Engineer: Which surface of this PIN domain-containing protein from Dyadobacter does the binder cover?

The target: MNQAYLWDTSIAVYYLQQHLPPYVEDVMDGIAQNSRICFSVLTEIELFSWKSATQFDFDLVTMFVGVSLLFELEKDIRDKAAELRRHHNLELPDAIIAATAMVHELTLITNNTTDFAGIEKLRLLNPFDPQ

The starting binder: MLTRFFEFFLIFFIFFLKELDSDDEDVLRELLRIYEEIKENDSSGDSDEEKDEELKREFVKIMSRYFRENEDELDRFRKEYRREEREERRR

Folding the sequences together gives this model.
Amino acid sequence: MNQAYLWDTSIAVYYLQQHLPPYVEDVMDGIAQNSRICFSVLTEIELFSWKSATQFDFDLVTMFVGVSLLFELEKDIRDKAAELRRHHNLELPDAIIAATAMVHELTLITNNTTDFAGIEKLRLLNPFDPQ
Amino acid sequence: MLTRFFEFFLIFFIFFLKELDSDDEDVLRELLRIYEEIKENDSSGDSDEEKDEELKREFVKIMSRYFRENEDELDRFRKEYRREEREERRR
Repeated sequence: MNQAYLWDTSIAVYYLQQHLPPYVEDVMDGIAQNSRICFSVLTEIELFSWKSATQFDFDLVTMFVGVSLLFELEKDIRDKAAELRRHHNLELPDAIIAATAMVHELTLITNNTTDFAGIEKLRLLNPFDPQ
Repeated sequence: MLTRFFEFFLIFFIFFLKELDSDDEDVLRELLRIYEEIKENDSSGDSDEEKDEELKREFVKIMSRYFRENEDELDRFRKEYRREEREERRR
């Protein structure tokens, strides 16, 4: 596969709950079936912190994260995240996710693209606004 | 989502076991059995939604348990894959 996508937490939760509009679900289904699913270890933490999750939801998360590439906070990601925070008004979780995507050349899937606007080398995909 | 992805999860699991040179053929056979039952229930004219949900829950339970019980192997698989990706990009 030539394209890989880093999923943010809200997109993953919506997808697992099947709470996406049909056109968004079709986009996400295509991505999940035809490309490498990637998560930051931060996203793994957030998914297992899901307060309203049932045990079945956590089993789904375990399976979904299990089949994914899970990116640890290695030195190059930590350095990039610090750099991003120096140059942009990013909260730490957003800086880590953006850094992960940039270091590993992944397209970040998020519905919150305004927080990442202005980061020139960061590729973004908003499945709610397919461009 | 669950309906469209059971084949994907199964294919990944086959690849995962192959890369680890694992002897867990019994787990794979059970997942295959459940997957075939899901497909058969979906293709019949009299599909049973309650049976479909139960089969999918069982698949998820088995696979999630395997990943939890084999976390070190999963971590090793991911580390090897990330290292190979870095080397490929440097070429």

Analyst: Mainly a hydrophobic helix face around target M63 and V67, and the neighbouring strand through L69 and F71. Binder helices 1 and 3 cover the face, while helix 4 follows the strand. All structures and binding effects here are computed, not measured.

Engineer: Does M63I+R82M make this binder stickier?

Analyst: No, it is predicted to be far less sticky. Originally, binder M63 meets the target's own M63, and binder R82 hydrogen-bonds to the backbone of target L70. The variant has no reliable placement to show which change matters. The starting design remains the current lead.

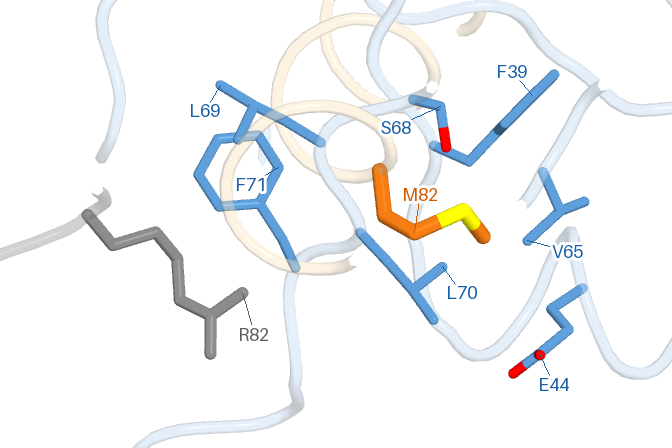
R82M near target L69, L70 and F71, overlaid on the earlier pose, with the old side chain gray, the new one orange and target residues blue. In every panel, a dashed line is a polar contact in that particular model; the description keeps to bonds found in a majority of the models.

Engineer: How would you tag F5L+R82M: better, worse or tie?

Analyst: Better, by prediction. Binder L5 keeps target Y15 and A32 but leaves the polar D29 and Q33. Binder M82 trades a hydrogen bond for nonpolar contact along target L69, L70 and F71, which plausibly suits methionine. Its presence here casts suspicion on M63I in the previous design. Both replacements enter the current lead.

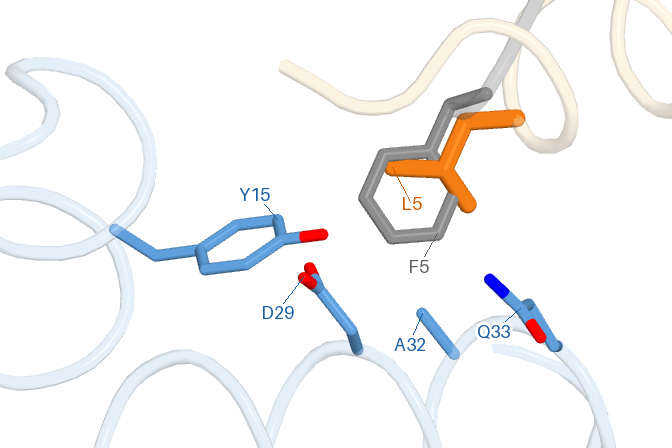
F5L beside target Y15, D29, A32 and Q33.

Engineer: Is F8T+F9Y+F12I+F67M bad news for binding?

Analyst: Yes, predicted binding suffers badly, and the binder's position becomes uncertain. All four phenylalanines touch target V67 in the current lead, so replacing them together may dismantle its hydrophobic cover.

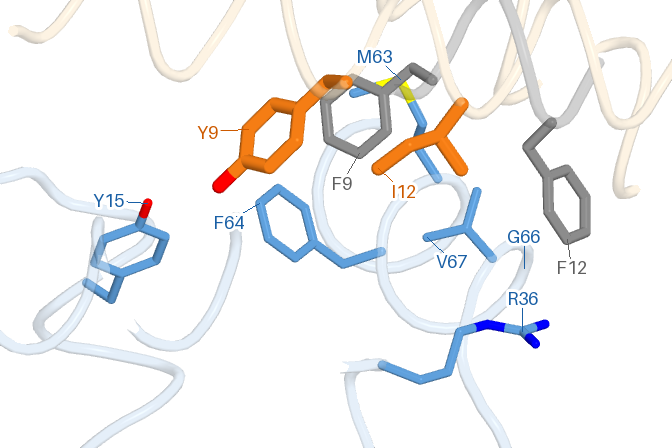
F9Y and F12I overlaid on the earlier pose, near target M63, F64, G66 and V67.

Engineer: If I introduce R4V+F8Y, does binding go down?

Analyst: Yes, it drops sharply in the prediction. Binder V4 adds target D29 to its Q33 contact, and binder Y8 adds target I37 to V67. However, binder M1, L2 and L5 lose target F64, D29 and A32 respectively, so helix 1 may sit differently. The current lead stands.

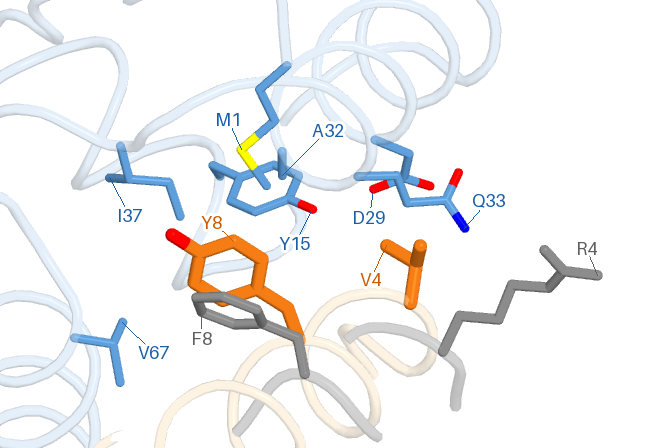
F8Y and R4V with target D29, Q33, I37 and V67.

Engineer: Is the binder stickier with F9N+F67Y?

Analyst: No, much less sticky as modelled. Binder N9 loses target F64, and binder Y67 loses target V67. Both bring polar groups to a greasy surface, where shedding water probably costs more than it returns.

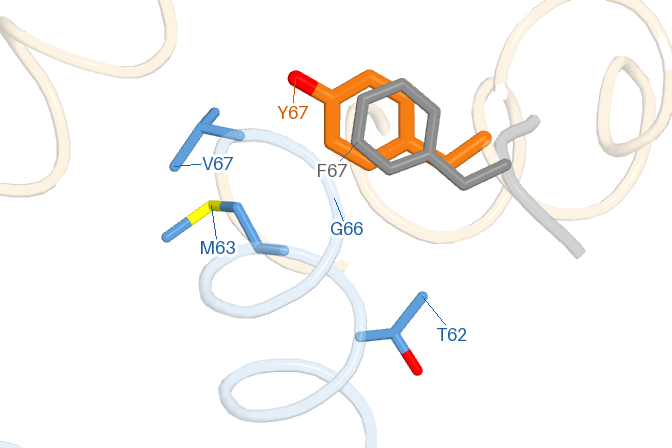
F67Y beside target T62, M63, G66 and V67.

Engineer: Better, worse or tie for F8M+R57Y?

Analyst: Far worse, computationally. In the current lead, binder F8 rests against target V67 and binder R57 against target F56. The variant has no dependable arrangement, leaving the cause open.

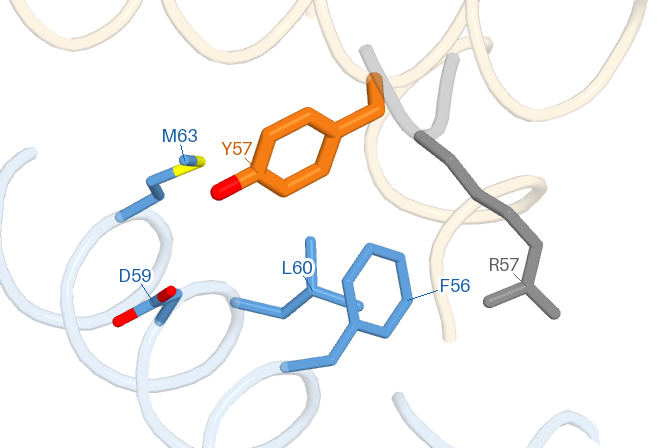
R57Y near target F56, D59, L60 and M63.

Engineer: Does R78L+E85L spell trouble?

Analyst: Yes, predicted binding suffers heavily, with no settled complex. Binder E85 only grazes target L69, but binder R78 hydrogen-bonds to the backbone of target V65. Leucine's side chain cannot do that, so an anchor may be gone.

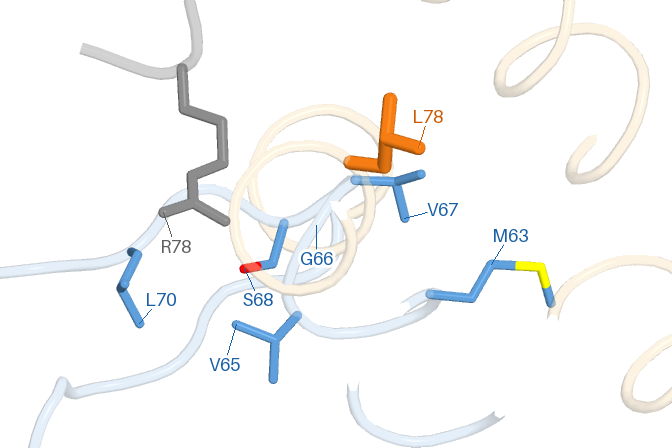
R78L overlaid on the earlier pose, near target V65, G66, S68 and L70.

Engineer: Does binding fall with F9M+K79L?

Analyst: Yes, the prediction is a steep fall, without a trustworthy placement. Binder F9 covers target M63, F64 and V67, whereas binder K79 hardly reaches target E72. Flexible methionine may fit that central spot poorly, though its effect is not isolated.

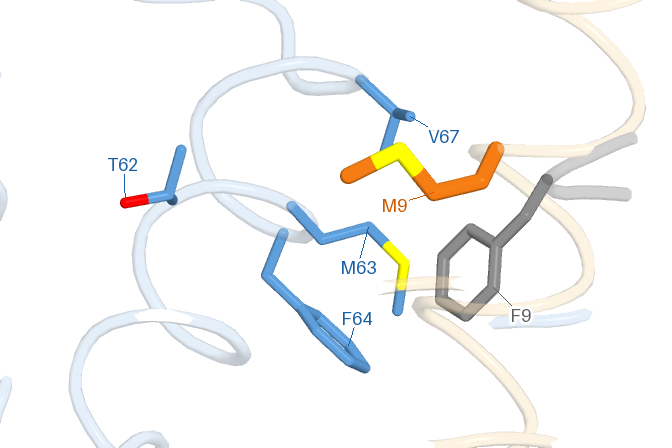
F9M overlaid on the earlier pose, near target M63, F64 and V67.

Engineer: Does R4V+F8Y+S64A+E85F make it stickier?

Analyst: Yes, it is predicted to be stickier. Where binder E85 just brushed target L69, F85 spreads across A4, R36, L69 and F71, a largely nonpolar patch suited to a ring. Binder A64 adds target M63, and binder Y8 now hydrogen-bonds to the backbone of target I37. Since R4V+F8Y alone fares badly, S64A and E85F together make the difference. All four join the current lead.

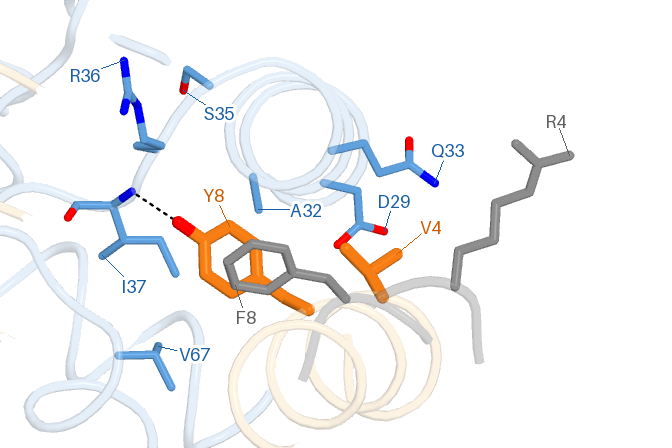
F8Y and R4V among target D29, Q33, R36, I37 and V67.

Engineer: Which tag fits L5W+F12V+R78I+R91Y?

Analyst: Worse, by a wide predicted margin, and the binding geometry is unresolved. Isoleucine cannot reproduce binder R78's hydrogen bonds to target V65, G66 and S68. Tryptophan might also crowd binder L5's place against target Y15 and F64. Four simultaneous changes leave the blame uncertain.

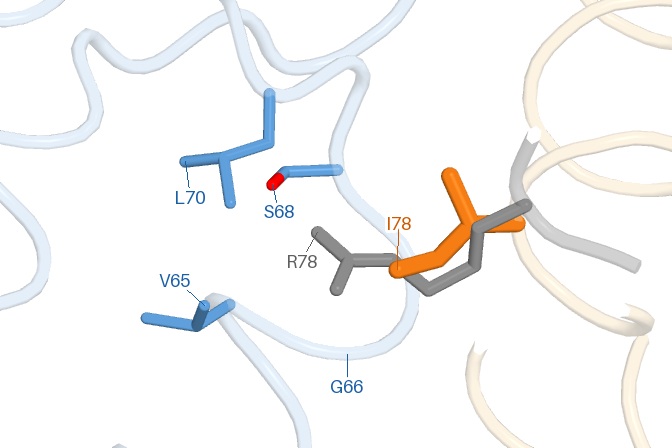
R78I overlaid on the earlier pose, near target V65, G66, S68 and L70.

Engineer: Is L74F+R89E bad news?

Analyst: Yes, modelled binding suffers greatly. Binder F74 meets target G66 more fully, but binder F67 loses G66 and V67, perhaps displaced by the new ring. Binder E89 also gives up arginine's hydrogen bond to the backbone of target E105, and its negative charge may be unwelcome there.

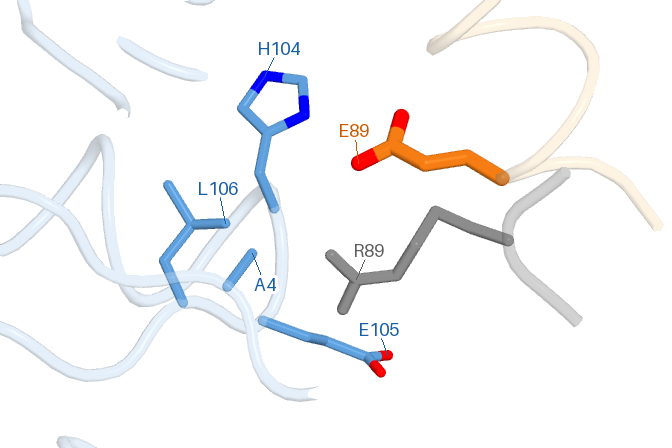
R89E near target H104, E105 and L106.

Engineer: If I introduce F9V+K56T, does binding go down?

Analyst: No, the prediction has it going up. Binder V9 keeps target M63 and V67 while releasing F64, and binder L5 and F6 now reach target M63 too. A compact hydrophobic residue may let its neighbours settle closer. Binder T56 makes faint new contact with target F56 and could also contribute. Both carry into the current lead.

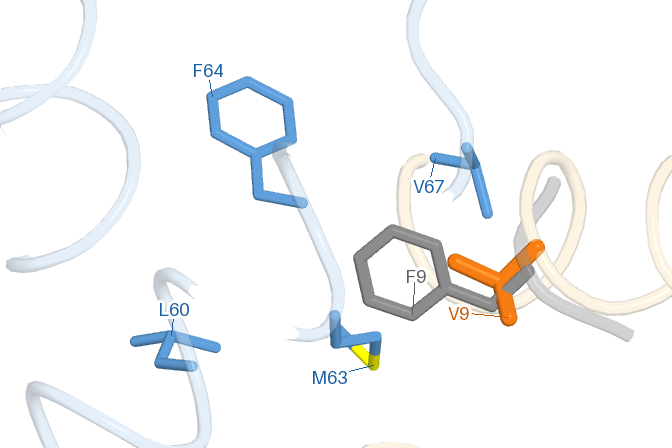
F9V beside target L60, M63, F64 and V67.

Engineer: Does F12T+Y81E add stickiness?

Analyst: No, predicted stickiness is about equal. Binder T12 still touches target V67, so a ring seems dispensable there. Binder E81 leaves target L69 and forms a salt bridge with R36, while binder E88 loses its own bridge to R36. That looks like an even exchange, and the current lead is unchanged.

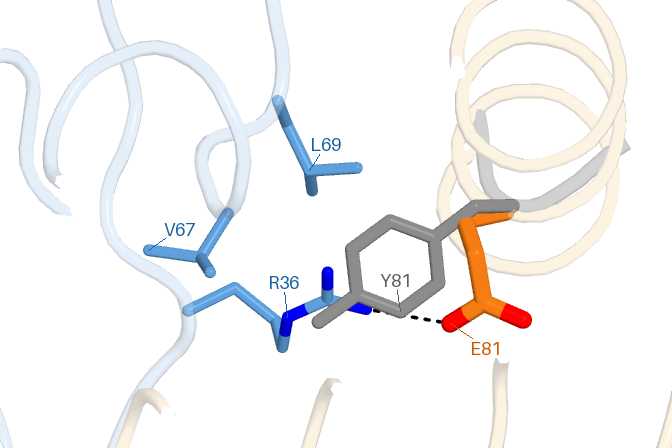
Y81E with target R36, V67 and L69.

Engineer: And the tag for M63V+F85Y?

Analyst: A predicted tie. Binder V63 still meets target M63, so branching alone is unlikely to explain the result with M63I. Binder Y85 retains target R36, L69 and F71 but loses A4 and L106, suggesting either ring can cover the main patch. Neither replacement is kept.

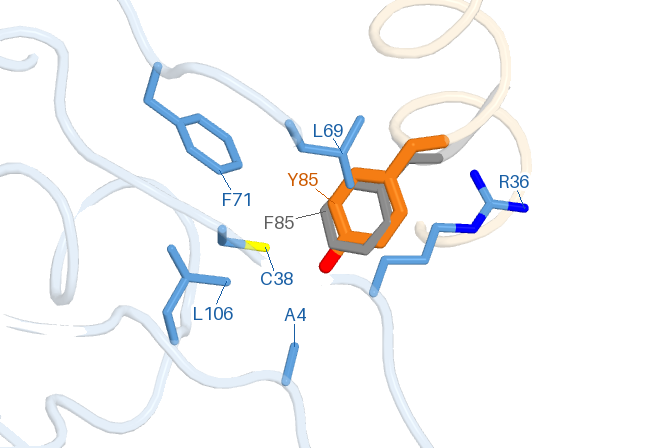
F85Y among target A4, R36, L69, F71 and L106.

Engineer: Does M1F+L74K hurt binding?

Analyst: Yes, severely, according to the prediction. Binder F1 reaches target Y15, L16, Q18 and L60, but M1's backbone hydrogen bond to target E25 disappears, and binder F6 loses target M63. Binder K74, like leucine, scarcely meets target G66. The new ring may pull helix 1 out of position.

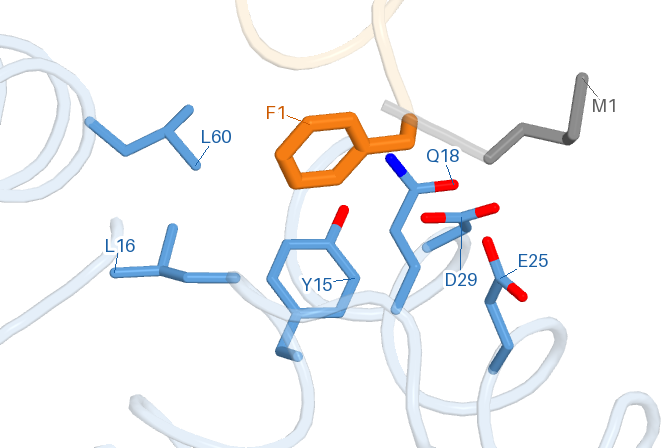
M1F near target Y15, L16, Q18, E25 and L60.

Engineer: Does binding drop with V9W+F12E+R68H+Y81Q?

Analyst: Yes, a large drop is expected. Binder H68 loses arginine's salt bridge to target D59 and hydrogen bond to T62, while binder Q81 largely withdraws from target R36 and L69. Binder W9 and E12 keep their predecessors' partners, but put bulk and charge against target V67. Any of these could contribute.

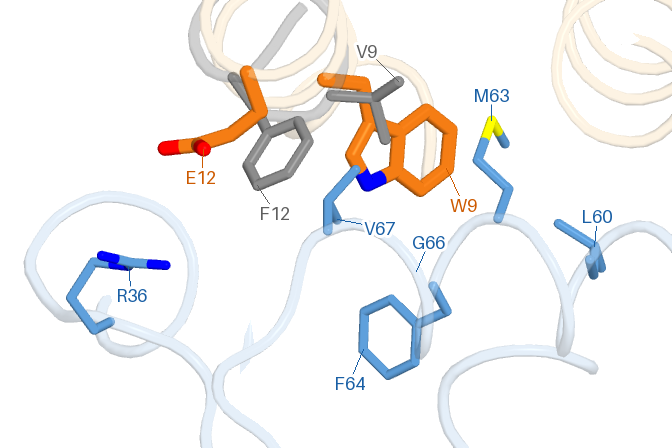
V9W and F12E near target M63, F64, G66 and V67.

Engineer: Is L5Y+F12Y any stickier?

Analyst: No, far less sticky in the prediction. Binder Y5 keeps target F64 but swaps Y15 and M63 for A32 and I37, and binder Y12 comes away from target V67. The larger side chains seem to shift helix 1 off the hydrophobic centre.

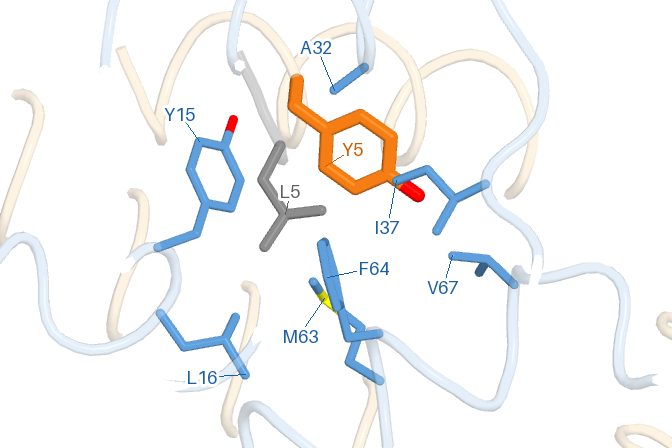
L5Y among target Y15, A32, I37, M63 and F64.

Engineer: Better, worse or tie for L5M+R78Y?

Analyst: Much worse as computed, with no credible placement. Binder L5's fit against target Y15, M63 and F64 may change, and tyrosine cannot match binder R78's hydrogen-bond network. Every design replacing R78 fares this way, which suggests an anchor, though each carries other changes.

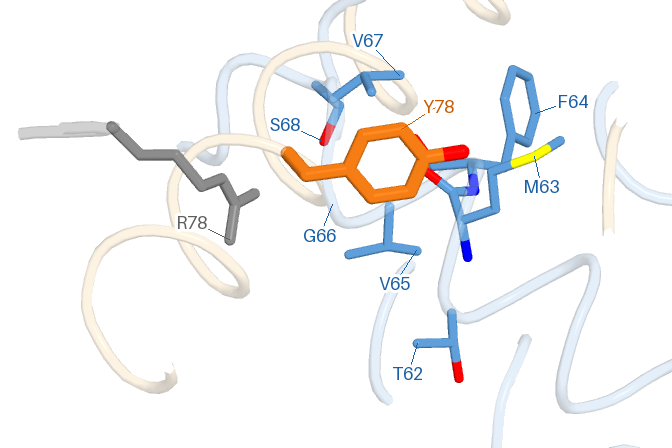
R78Y overlaid on the earlier pose, near target V65, G66, V67 and S68.

Engineer: Is M1S+R86F bad news for binding?

Analyst: No, the predicted news is neutral. Binder S1 keeps the backbone hydrogen bond to target E25 and adds bonds to Y15 and D29. Binder F86 exchanges a salt bridge with target E74 for contact with F71 and H104. Gains and losses may cancel, and the current lead stays.

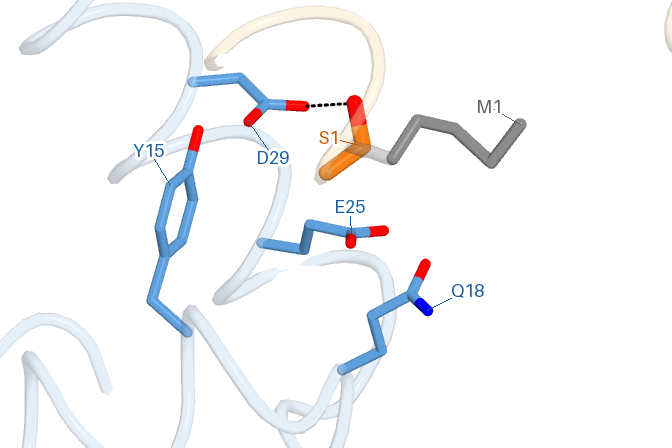
M1S with target Y15, Q18, E25 and D29.

Engineer: Which design comes out best overall?

Analyst: The one carrying R4V+F5L+F8Y+F9V+K56T+S64A+R82M+E85F. It is predicted to bind far better than the start, with a confidently modelled interface.

Its sequence: MLTVLFEYVLIFFIFFLKELDSDDEDVLRELLRIYEEIKENDSSGDSDEEKDEELTREFVKIMARYFRENEDELDRFRKEYMREFREERRR

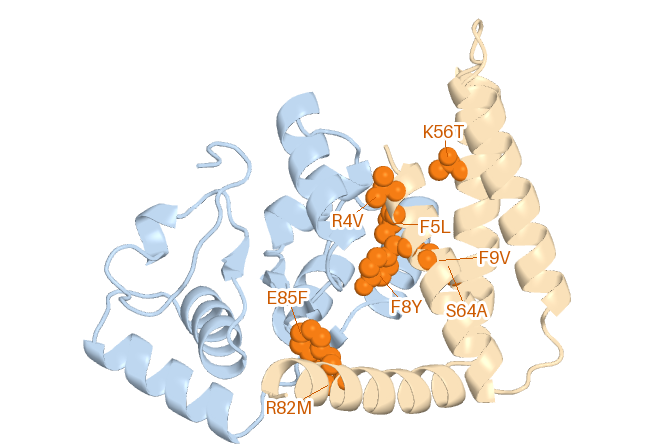
The final complex, with the target pale blue, the binder pale orange and side chains that differ from the start as orange spheres.

Engineer: What does this target want from a binder?

Analyst: The predictions favor close hydrophobic cover of target M63, F64 and V67, using binder L5, V9, V60 and F67, with binder Y8 bonding to target I37 at the edge. Along the target's L69 to F71 strand, they favor methionine at binder position 82 and an aromatic ring at 85. Binder R78 appears to anchor the backbone around target G66, while binder R68 pairs with target D59 and binder R89 reaches target E105.

They disfavor designs that remove those arginines, enlarge binder positions 5 or 9, or put polar groups at 9 and 67. Most of this evidence comes from combined replacements, and a pair that fares badly alone can belong to a better design once other positions change.